# Reading a minibinder's interface with an Arsenophonus Tir chaperone family protein

The target, a Tir chaperone family protein from Arsenophonus, or possibly one domain of it: MHQLAIFHQKVSLLFNHIGLEPIEKTSKQEAFSLTIDNKFYFYLGLIDQFDWYIFTDLGHVNELTQKNITILSLLHFNNLTQLRWQPIAALNEEQHLILWVKLPLYEINTYEIIDTFELLLEKSEQCVAEK

The starting minibinder, 90 residues long: MEEEVERFLKLARDAAPLLRRQRARKIIKALRKKGIKAKDPPNKLPSKRTMKELIELYEKLKKLGYEFSEETKKIVEVARKMYEKYLKRR

Here is the predicted structure of the unmutated complex.
Amino acid sequence: MHQLAIFHQKVSLLFNHIGLEPIEKTSKQEAFSLTIDNKFYFYLGLIDQFDWYIFTDLGHVNELTQKNITILSLLHFNNLTQLRWQPIAALNEEQHLILWVKLPLYEINTYEIIDTFELLLEKSEQCVAEK
Amino acid sequence: MEEEVERFLKLARDAAPLLRRQRARKIIKALRKKGIKAKDPPNKLPSKRTMKELIELYEKLKKLGYEFSEETKKIVEVARKMYEKYLKRR
């Protein structure tokens, strides 16, 4: 109940930044989706009273536009950043590249949310860029 | 030149949701004032990068004398306004 309201508040801060409307006060949704450039599909969801997430599935690693970039180069996604919550690039069991981050509900401000999302999007754009 | 037009049109398709959302929001606002339930438009947007490239390529092609549809011009106008808001929020 209370965590849902806080989650909606945090998602609404991000939505306002990118030009979307805030979450309706009557909403009971625990997950939202967002499509960027008709090809990047982001999912945001409440985990529990402490945490929520943002993730995107960029598809099978063999189908990414940077095929000459090895699995080793994907480790550069996991280099340290100035962000307090480190975004993670990972392969799931189906060999899909997943970019995700777990975020706290309470100890995160608007700028931190925005910077985290923008980094995930920037990294997603780099994965599909033609080189 | 034909490649640049094709690239521009692709970017315009990616940015078109900005205009569609703007139009949908006006209708939804009017319906809600009448007490009619209406769902928000889908959460589809172009990236900041797409808006920047669209605007830059539009100006280049315009200087080269290419004529754009009125719908396309409106997409660029909305994208320009949204991109300017991005620059001001930081």

The target site combines a strand (Ser33 to Ile36), a hydrophobic patch (Phe15, Ile18, Leu20) and acidic residues such as Glu21, Glu24 and Asp37. A binder loop pairs with the strand through backbone hydrogen bonds, with binder helices alongside. Nothing here is measured: the structures are predicted, and each effect on binding reflects how a model judges the interface.

Every replacement is in the binder, and each trial starts from, and is compared with, the best design so far.

## Trial 1: Asp40 to Lys, Pro46 to Asp, Arg90 to Val

Loop residue Asp40 sits near the target's like-charged Glu24. Pro46 grazes target Ile36 and Asp37, and Arg90 grazes target Tyr111. What does replacing them do?

Result: The variant is far less likely to bind, by the model, and is dropped. No reliable pose emerges. Asp46 may repel target Asp37, or the loop may need proline's rigidity.

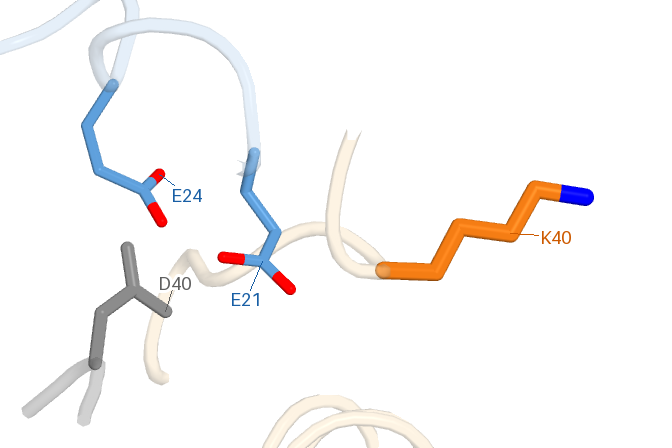
Asp40 to Lys, overlaid on the earlier pose near target Glu21 and Glu24, with the old side chain gray, the new one orange and target residues blue. Throughout, dashed lines are the polar contacts of just the one model drawn; some don't hold up in repeat predictions, and the text doesn't count them.

## Trial 2: Leu31 to Glu

Leu31, in helix 1, makes no lasting contact with the target. How does an acid fare here?

Result: The replacement is predicted to strengthen binding and is kept. Glu31 makes no lasting contact either, so the effect is presumably indirect. Elsewhere, binder Arg49 gains a salt bridge to target Glu125, Arg25 bonds to target Gly19's backbone and Tyr86 reaches target Ile18, while Lys44 loses its hydrogen bond to target Asn38.

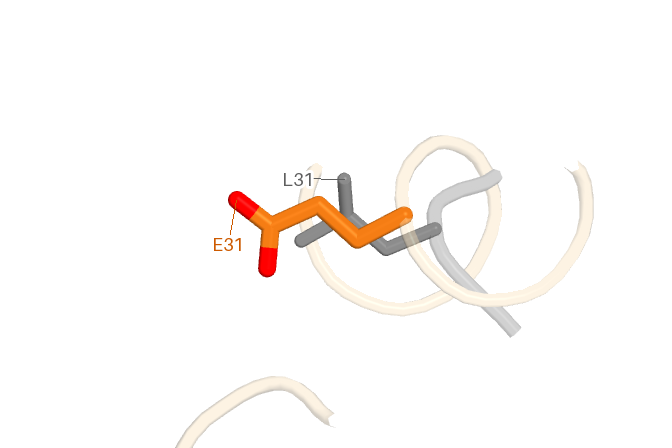
Leu31 to Glu, with no target residue near enough to draw.

## Trial 3: Asp14 to Pro, Lys37 to Met, Arg49 to Leu

Asp14, in helix 1, rests against the target's Asp37. Binder Lys37 has no steady partner, and Arg49, in helix 2, pairs with target Glu125. What follows from removing these charges?

Result: Predicted binding is much weaker, with no dependable pose, and the variant is discarded. Proline may disrupt helix 1, and leucine cannot form the salt bridge.

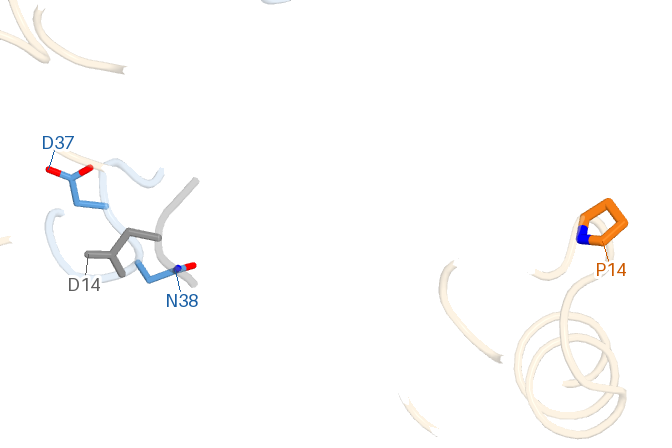
Asp14 to Pro, overlaid on the earlier pose beside target Asp37 and Asn38.

## Trial 4: Asp14 to Pro, Arg25 to Leu, Arg49 to Ile

Asp14 adjoins target Asp37, Arg25 bonds to target Gly19 and Glu21, and Arg49 pairs with target Glu125. How do nonpolar residues compare?

Result: This set is expected to reduce affinity sharply and is not kept. The model cannot place the binder with confidence. As in trial 3, a helix proline and the loss of Arg49 are both suspects.

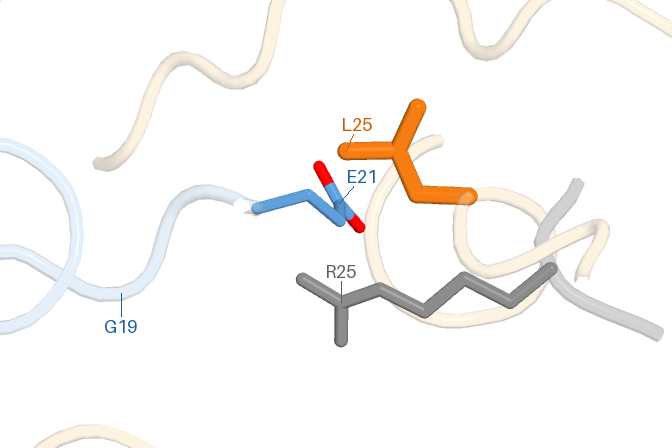
Arg25 to Leu, overlaid on the earlier pose near target Gly19 and Glu21.

## Trial 5: Lys10 to Arg, Asn43 to Asp, Arg49 to Tyr

Lys10 has no steady target contact, and Arg49 pairs with target Glu125. Loop residue Asn43 nestles against target Phe15, Leu20 and Leu34 and hydrogen-bonds to the strand. What is the combined effect?

Result: The variant is predicted to bind far worse and is dropped, its pose uncertain. Burying Asp43's charge in a hydrophobic patch is plausibly costly, though Arg49 is gone too.

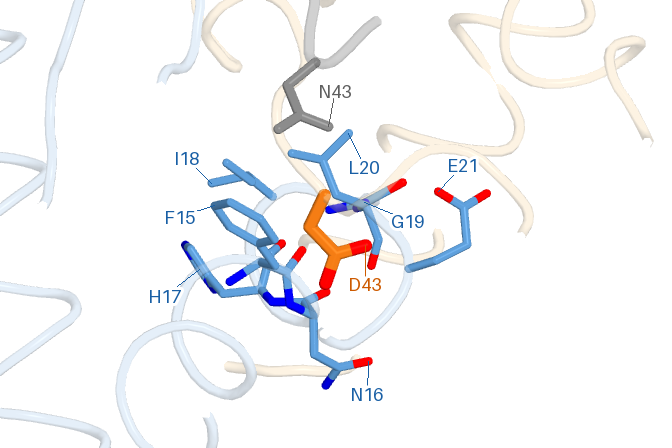
Asn43 to Asp, overlaid on the earlier pose near target Phe15, Ile18 and Leu20.

## Trial 6: Tyr86 to Asp

Tyr86, in helix 3, lies against the target's His17 and Ile18. What happens with a small acid instead?

Result: This replacement alone is predicted to weaken binding greatly, so Tyr86 stays. No reliable pose remains. The ring probably covers a surface that short, charged aspartate cannot.

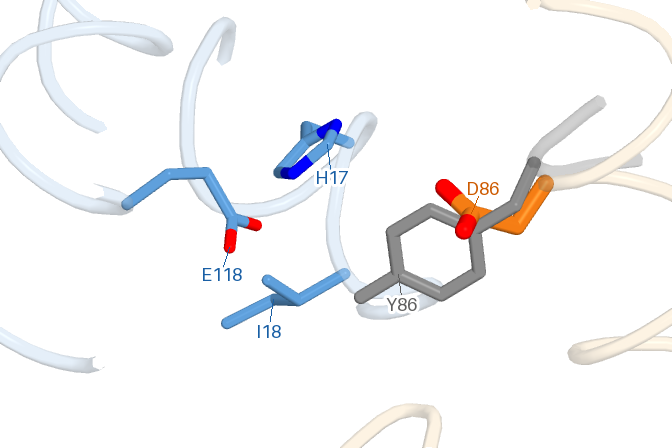
Tyr86 to Asp, with target His17, Ile18 and Glu118.

## Trial 7: Asp14 to Ala, Leu45 to Ile, Leu87 to Val

Asp14 sits against the like-charged target Asp37. Loop residue Leu45 contacts target Ile18 and Leu20 and pairs with the backbone of target Thr35 and Asp37. Leu87 has no steady partner. Which way does the prediction move?

Result: The design is predicted to bind more tightly, and all three carry forward. Ile45 keeps leucine's contacts and adds target Ile36, while Ala14 only brushes target Asp37 and Asn38. Val87 makes no lasting contact, and binder Arg89 loses hydrogen bonds to the target backbone. Fuller packing and relief of repulsion may both contribute.

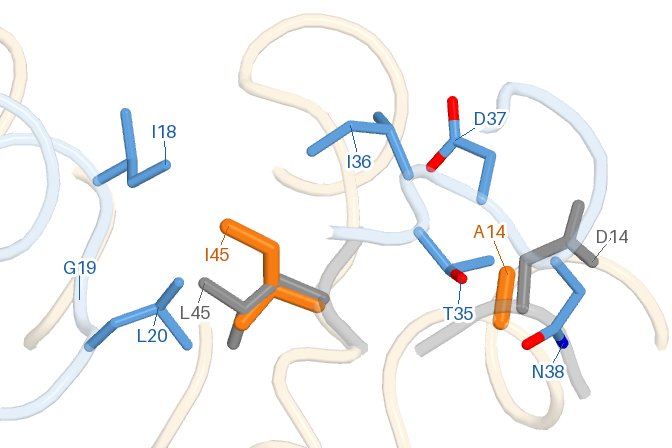
Leu45 to Ile and Asp14 to Ala, with target Ile18, Leu20, Ile36 and Asp37.

## Trial 8: Arg25 to Met, Met82 to Asn, Arg89 to Asn

Arg25 bonds to the target's Gly19 and Glu21. In helix 3, Met82 leans on target Ile18 and Gly19, and Arg89 on target His17. How does this combination fare?

Result: It is expected to enhance affinity and becomes the best design so far. Met25 touches target Glu21 without a salt bridge, and Asn89 skims target His17 and Tyr111. Asn82 hydrogen-bonds to target Ile18's backbone, and binder Lys85 to target Asn16. These new bonds may outweigh the losses.

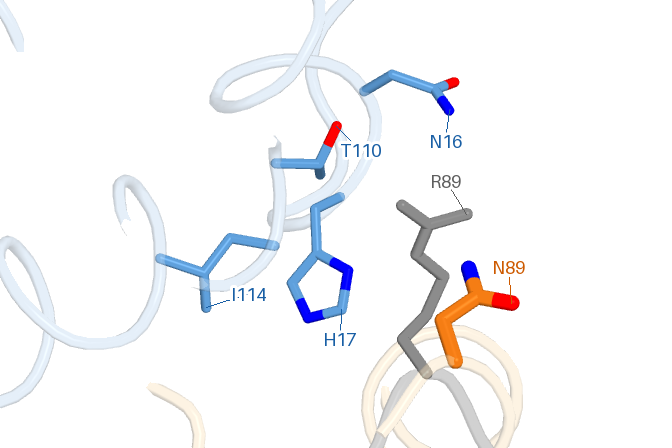
Arg89 to Asn, with target Asn16, His17 and Ile114.

## Trial 9: Asp40 to Leu, Thr72 to Ala, Lys85 to Asn

Asp40 faces the target's acidic Glu24, Thr72 has no steady partner, and Lys85 hydrogen-bonds to target Asn16. What does the model make of these replacements?

Result: The variant is more likely to bind, by the model, and all three are kept. Leu40 rests against target Glu24, Ala72 has no lasting contact, and Asn85 only grazes target Asn16 and His17. Trading repulsion for packing is a plausible cause, though not an isolated one.

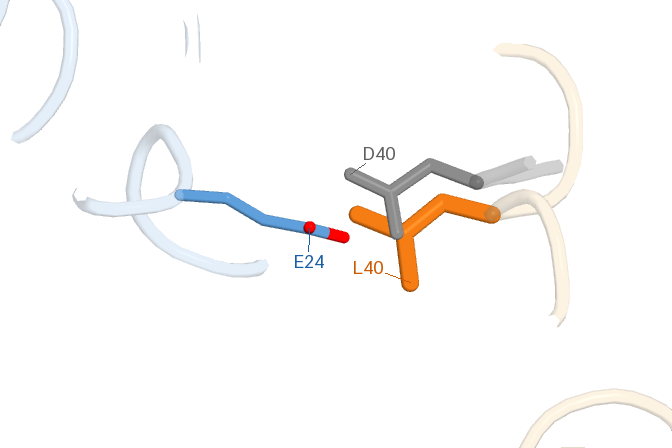
Asp40 to Leu, beside target Glu24.

## Trial 10: Lys10 to Arg, Lys44 to Ala, Arg49 to His

Lys10 has no steady contact, loop residue Lys44 lies on target Thr35, and Arg49 pairs with target Glu125. What changes?

Result: The variant is predicted to bind more weakly and is set aside. Arg10 finds no partner, Ala44 and His49 make only glancing contacts, and binder Ile45 loses touch with target Leu34. The shorter side chains probably give up useful packing and charge pairing.

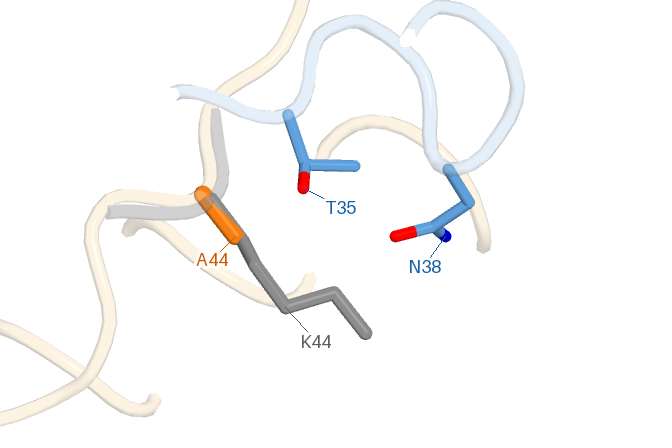
Lys44 to Ala, with target Thr35 and Asn38.

## Trial 11: Asn43 to Thr, Lys44 to Asn, Tyr86 to Phe

Asn43 meets the target's Phe15, Leu20 and Leu34, and Lys44 its Thr35. Tyr86 covers target His17 and Ile18 and now also hydrogen-bonds to target Glu118. How do these replacements compare?

Result: Predicted affinity falls steeply, and none is kept. Thr43 retains the strand bonds but misses target Phe15, and Phe86 lacks the hydroxyl that bonded to Glu118. Binder Ala14 and Ile45 also lose packing. Asn44's new hydrogen bond to target Asn38 apparently cannot compensate.

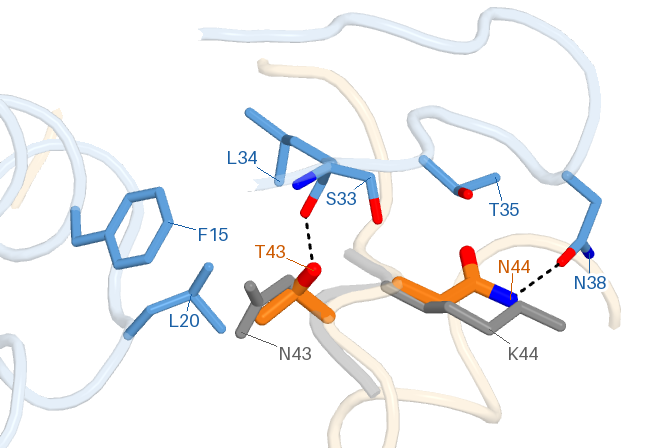
Asn43 to Thr and Lys44 to Asn, with target Phe15, Leu34, Thr35 and Asn38.

## Trial 12: Ala14 to Gly, Leu40 to Phe, Arg49 to Lys

In the best design so far, Ala14 rests on target Asp37, Leu40 on target Glu24, and Arg49 pairs with target Glu125. What do these related residues do?

Result: The model predicts worse binding, so the variant is dropped. Phe40 additionally reaches target Glu21, but Gly14 loses the Asp37 contact and Lys49 forms no salt bridge. Positive charge alone seems insufficient at position 49, and glycine may loosen helix 1.

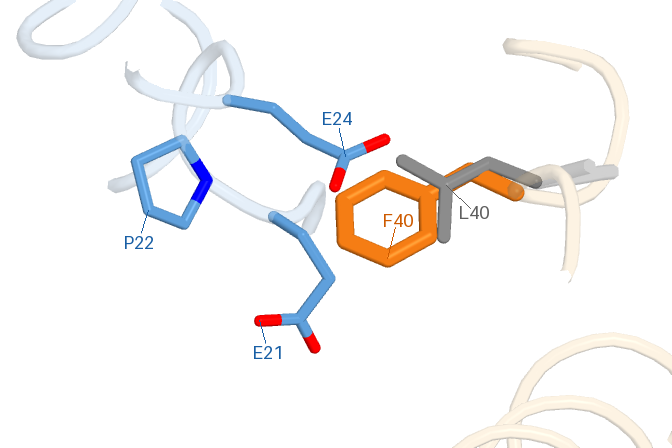
Leu40 to Phe, with target Glu21, Pro22 and Glu24.

## Trial 13: Leu40 to Glu, Lys48 to Arg, Arg90 to His

Leu40 touches target Glu24, and Lys48 grazes target Glu118. Terminal Arg90 now lies against target His17 and forms a salt bridge with target Asp115. What is the outcome?

Result: The set is expected to reduce affinity and is not retained. Glu40 brings like charge back beside Glu24, Arg48 has no steady partner, and His90 trades the salt bridge for a hydrogen bond while adding contact with target Ile114. Poorer charge matching is the likely explanation.

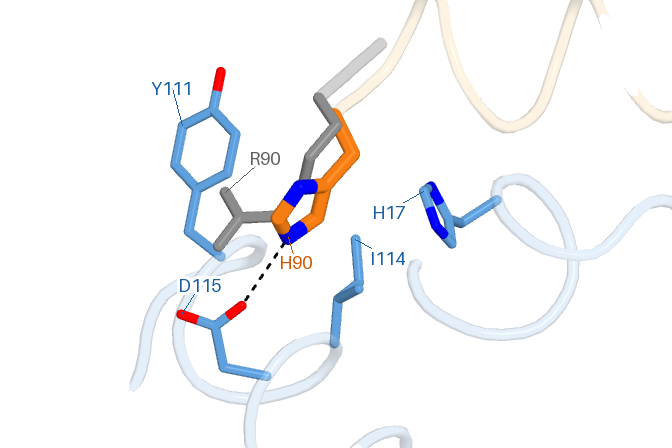
Arg90 to His, with target His17, Ile114 and Asp115.

## Trial 14: Ser47 to Thr

Loop residue Ser47 hydrogen-bonds to the target's Asp37 through both backbone and side chain. What does an extra methyl group do?

Result: The variant is predicted to bind much more weakly, so Ser47 stays. Thr47 keeps those bonds and adds packing against target Ile36, Asp37 and Leu121, while binder Ala14 loses touch with Asp37. The contacts do not explain so large a drop, though crowding is possible.

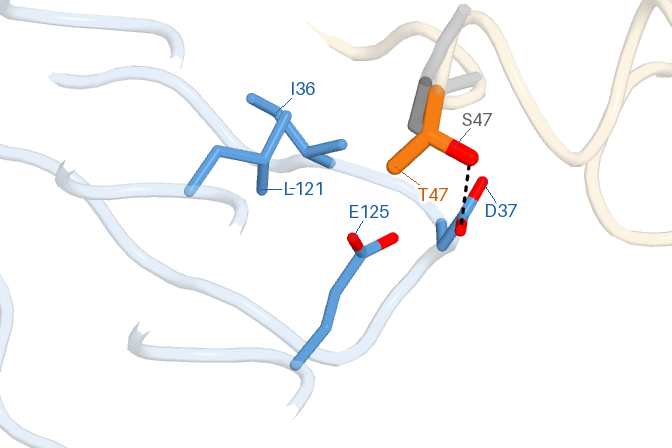
Ser47 to Thr, with target Ile36, Asp37 and Leu121.

## Trial 15: Arg21 to Lys, Leu40 to Val, Arg49 to His

Binder Arg21, in helix 1, lies on target Leu20 and pairs with target Glu21. Leu40 touches target Glu24, and Arg49 pairs with target Glu125. How do shorter side chains fare?

Result: Together they are predicted to weaken binding and are dropped. Lys21 keeps arginine's contacts and adds a bond to target Gly19's backbone, Val40 still meets Glu24, and binder Lys48 gains a salt bridge to target Glu118. His49's lost salt bridge is the clearest suspect.

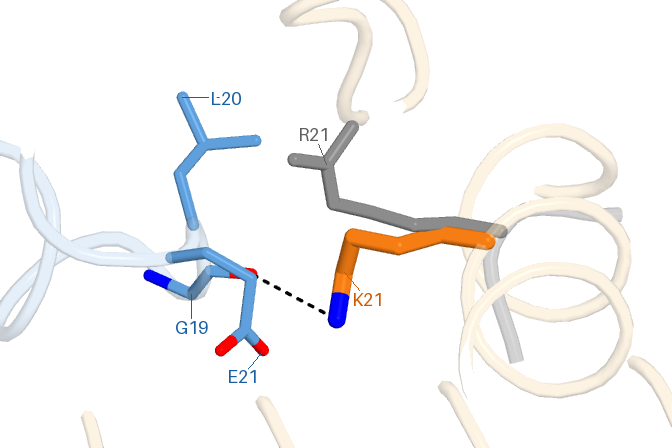
Arg21 to Lys, with target Gly19, Leu20 and Glu21.

## Trial 16: Pro46 to Lys, Lys48 to Arg, Asn89 to Arg

All three make only light contact: Pro46 with target Ile36 and Asp37, Lys48 with target Glu118, and Asn89 with target His17 and Tyr111. What does added positive charge do?

Result: By the model, the variant is far less likely to bind, and it is discarded without a dependable pose. Arg48 and Arg89 have each appeared in designs that held a pose, so suspicion falls on losing Pro46.

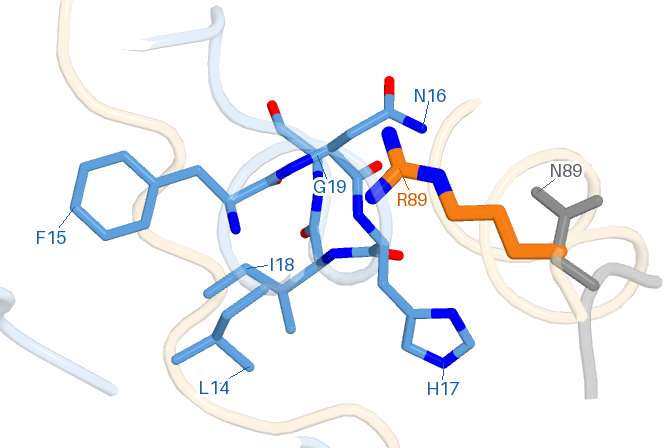
Asn89 to Arg, overlaid on the earlier pose near target Asn16, His17 and Ile18.

## Trial 17: Leu40 to Asn, Ile45 to Tyr, Asn82 to Phe

Leu40 touches target Glu24, Ile45 fits among target Ile18, Leu20, Leu34 and Ile36, and Asn82 bonds to target Ile18's backbone. Where do these replacements lead?

Result: A large loss of affinity is predicted, and none is kept. Asn40 gains hydrogen bonds to target Pro22 and Glu24. Tyr45 bonds to Ile18's backbone but loses Leu34, while Phe82 merely leans on target Gly19. The rings may fit this surface poorly.

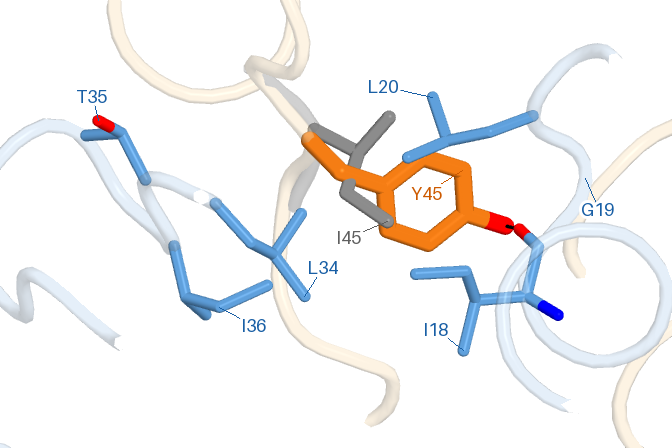
Ile45 to Tyr, with target Ile18, Leu20, Leu34 and Ile36.

## Trial 18: Ala14 to Pro, Arg32 to Trp, Pro46 to Glu

Ala14 rests on target Asp37, Arg32 in helix 1 pairs with target Glu24, and Pro46 grazes target Ile36 and Asp37. What is predicted?

Result: The variant is predicted to bind far worse, has no reliable pose and is dropped. Helix disruption, a lost salt bridge and a looser loop could each contribute.

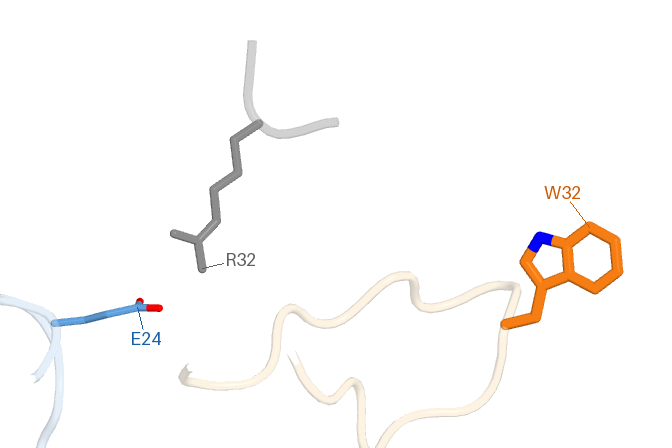
Arg32 to Trp, overlaid on the earlier pose beside target Glu24.

## Trial 19: Pro17 to Tyr, Leu40 to Lys, Pro46 to Arg

Pro17, in helix 1, skims target Asn38. Leu40 touches target Glu24, and Pro46 brushes target Ile36 and Asp37. How does this set fare?

Result: It is expected to reduce affinity greatly and is discarded, with the pose unresolved. Acidic and basic replacements of Pro46 both accompany this outcome, suggesting that loop shape matters more than charge, although none is tested alone.

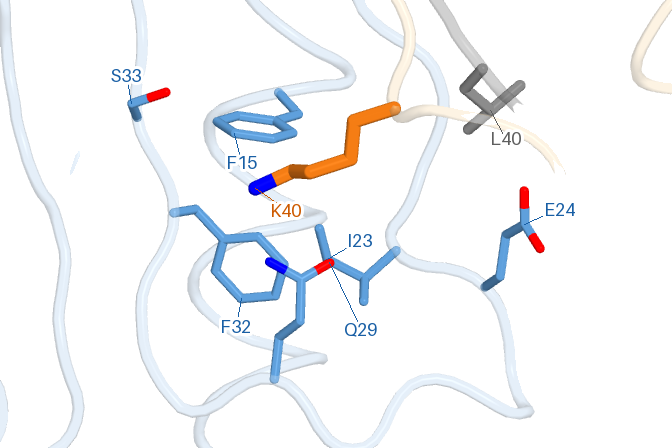
Leu40 to Lys, overlaid on the earlier pose near target Ile23, Glu24 and Phe32.

## The final design

The overall best comes from trial 9 and carries the replacements of trials 2, 7, 8 and 9. It is predicted to bind far better than the starting design, with a confidently modelled interface.

Its sequence: MEEEVERFLKLARAAAPLLRRQRAMKIIKAERKKGIKAKLPPNKIPSKRTMKELIELYEKLKKLGYEFSEEAKKIVEVARKNYENYVKNR

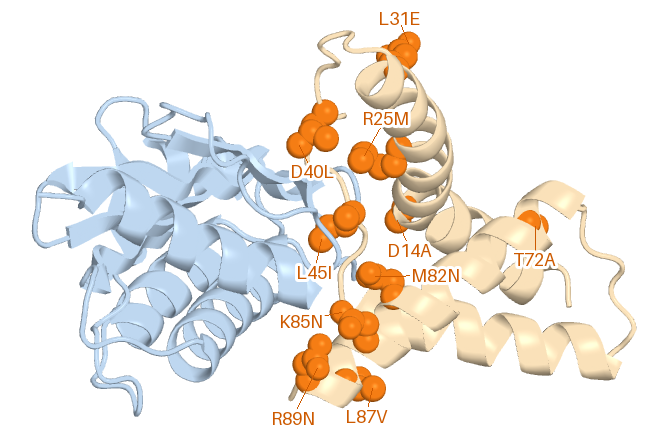
The final complex, with the target pale blue, the binder pale orange and side chains that differ from the start as orange spheres.

## What this target wants from a binder

The predictions favor a binder loop paired with the target's strand: neutral Asn43 against target Phe15, Leu20 and Leu34, branched Ile45 in the hydrophobic patch, Pro46 beside it, and small Ser47 bonding to target Asp37. In helix 3, they favor aromatic Tyr86 over target His17 and Ile18, with Asn82 bonding to the backbone nearby.

Around this core, the favored design pairs binder Arg21, Arg32, Arg49 and Arg90 with target Glu21, Glu24, Glu125 and Asp115, respectively, and places nonpolar Ala14 and Leu40 beside target acids.

The clearest things to avoid, by the model, are aspartate at binder position 86 and threonine at 47, each tested alone. Combined replacements argue less directly against acids at 14, 40 or 43, proline at 14, rings at 45 and 82, and losing Pro46 or Arg49.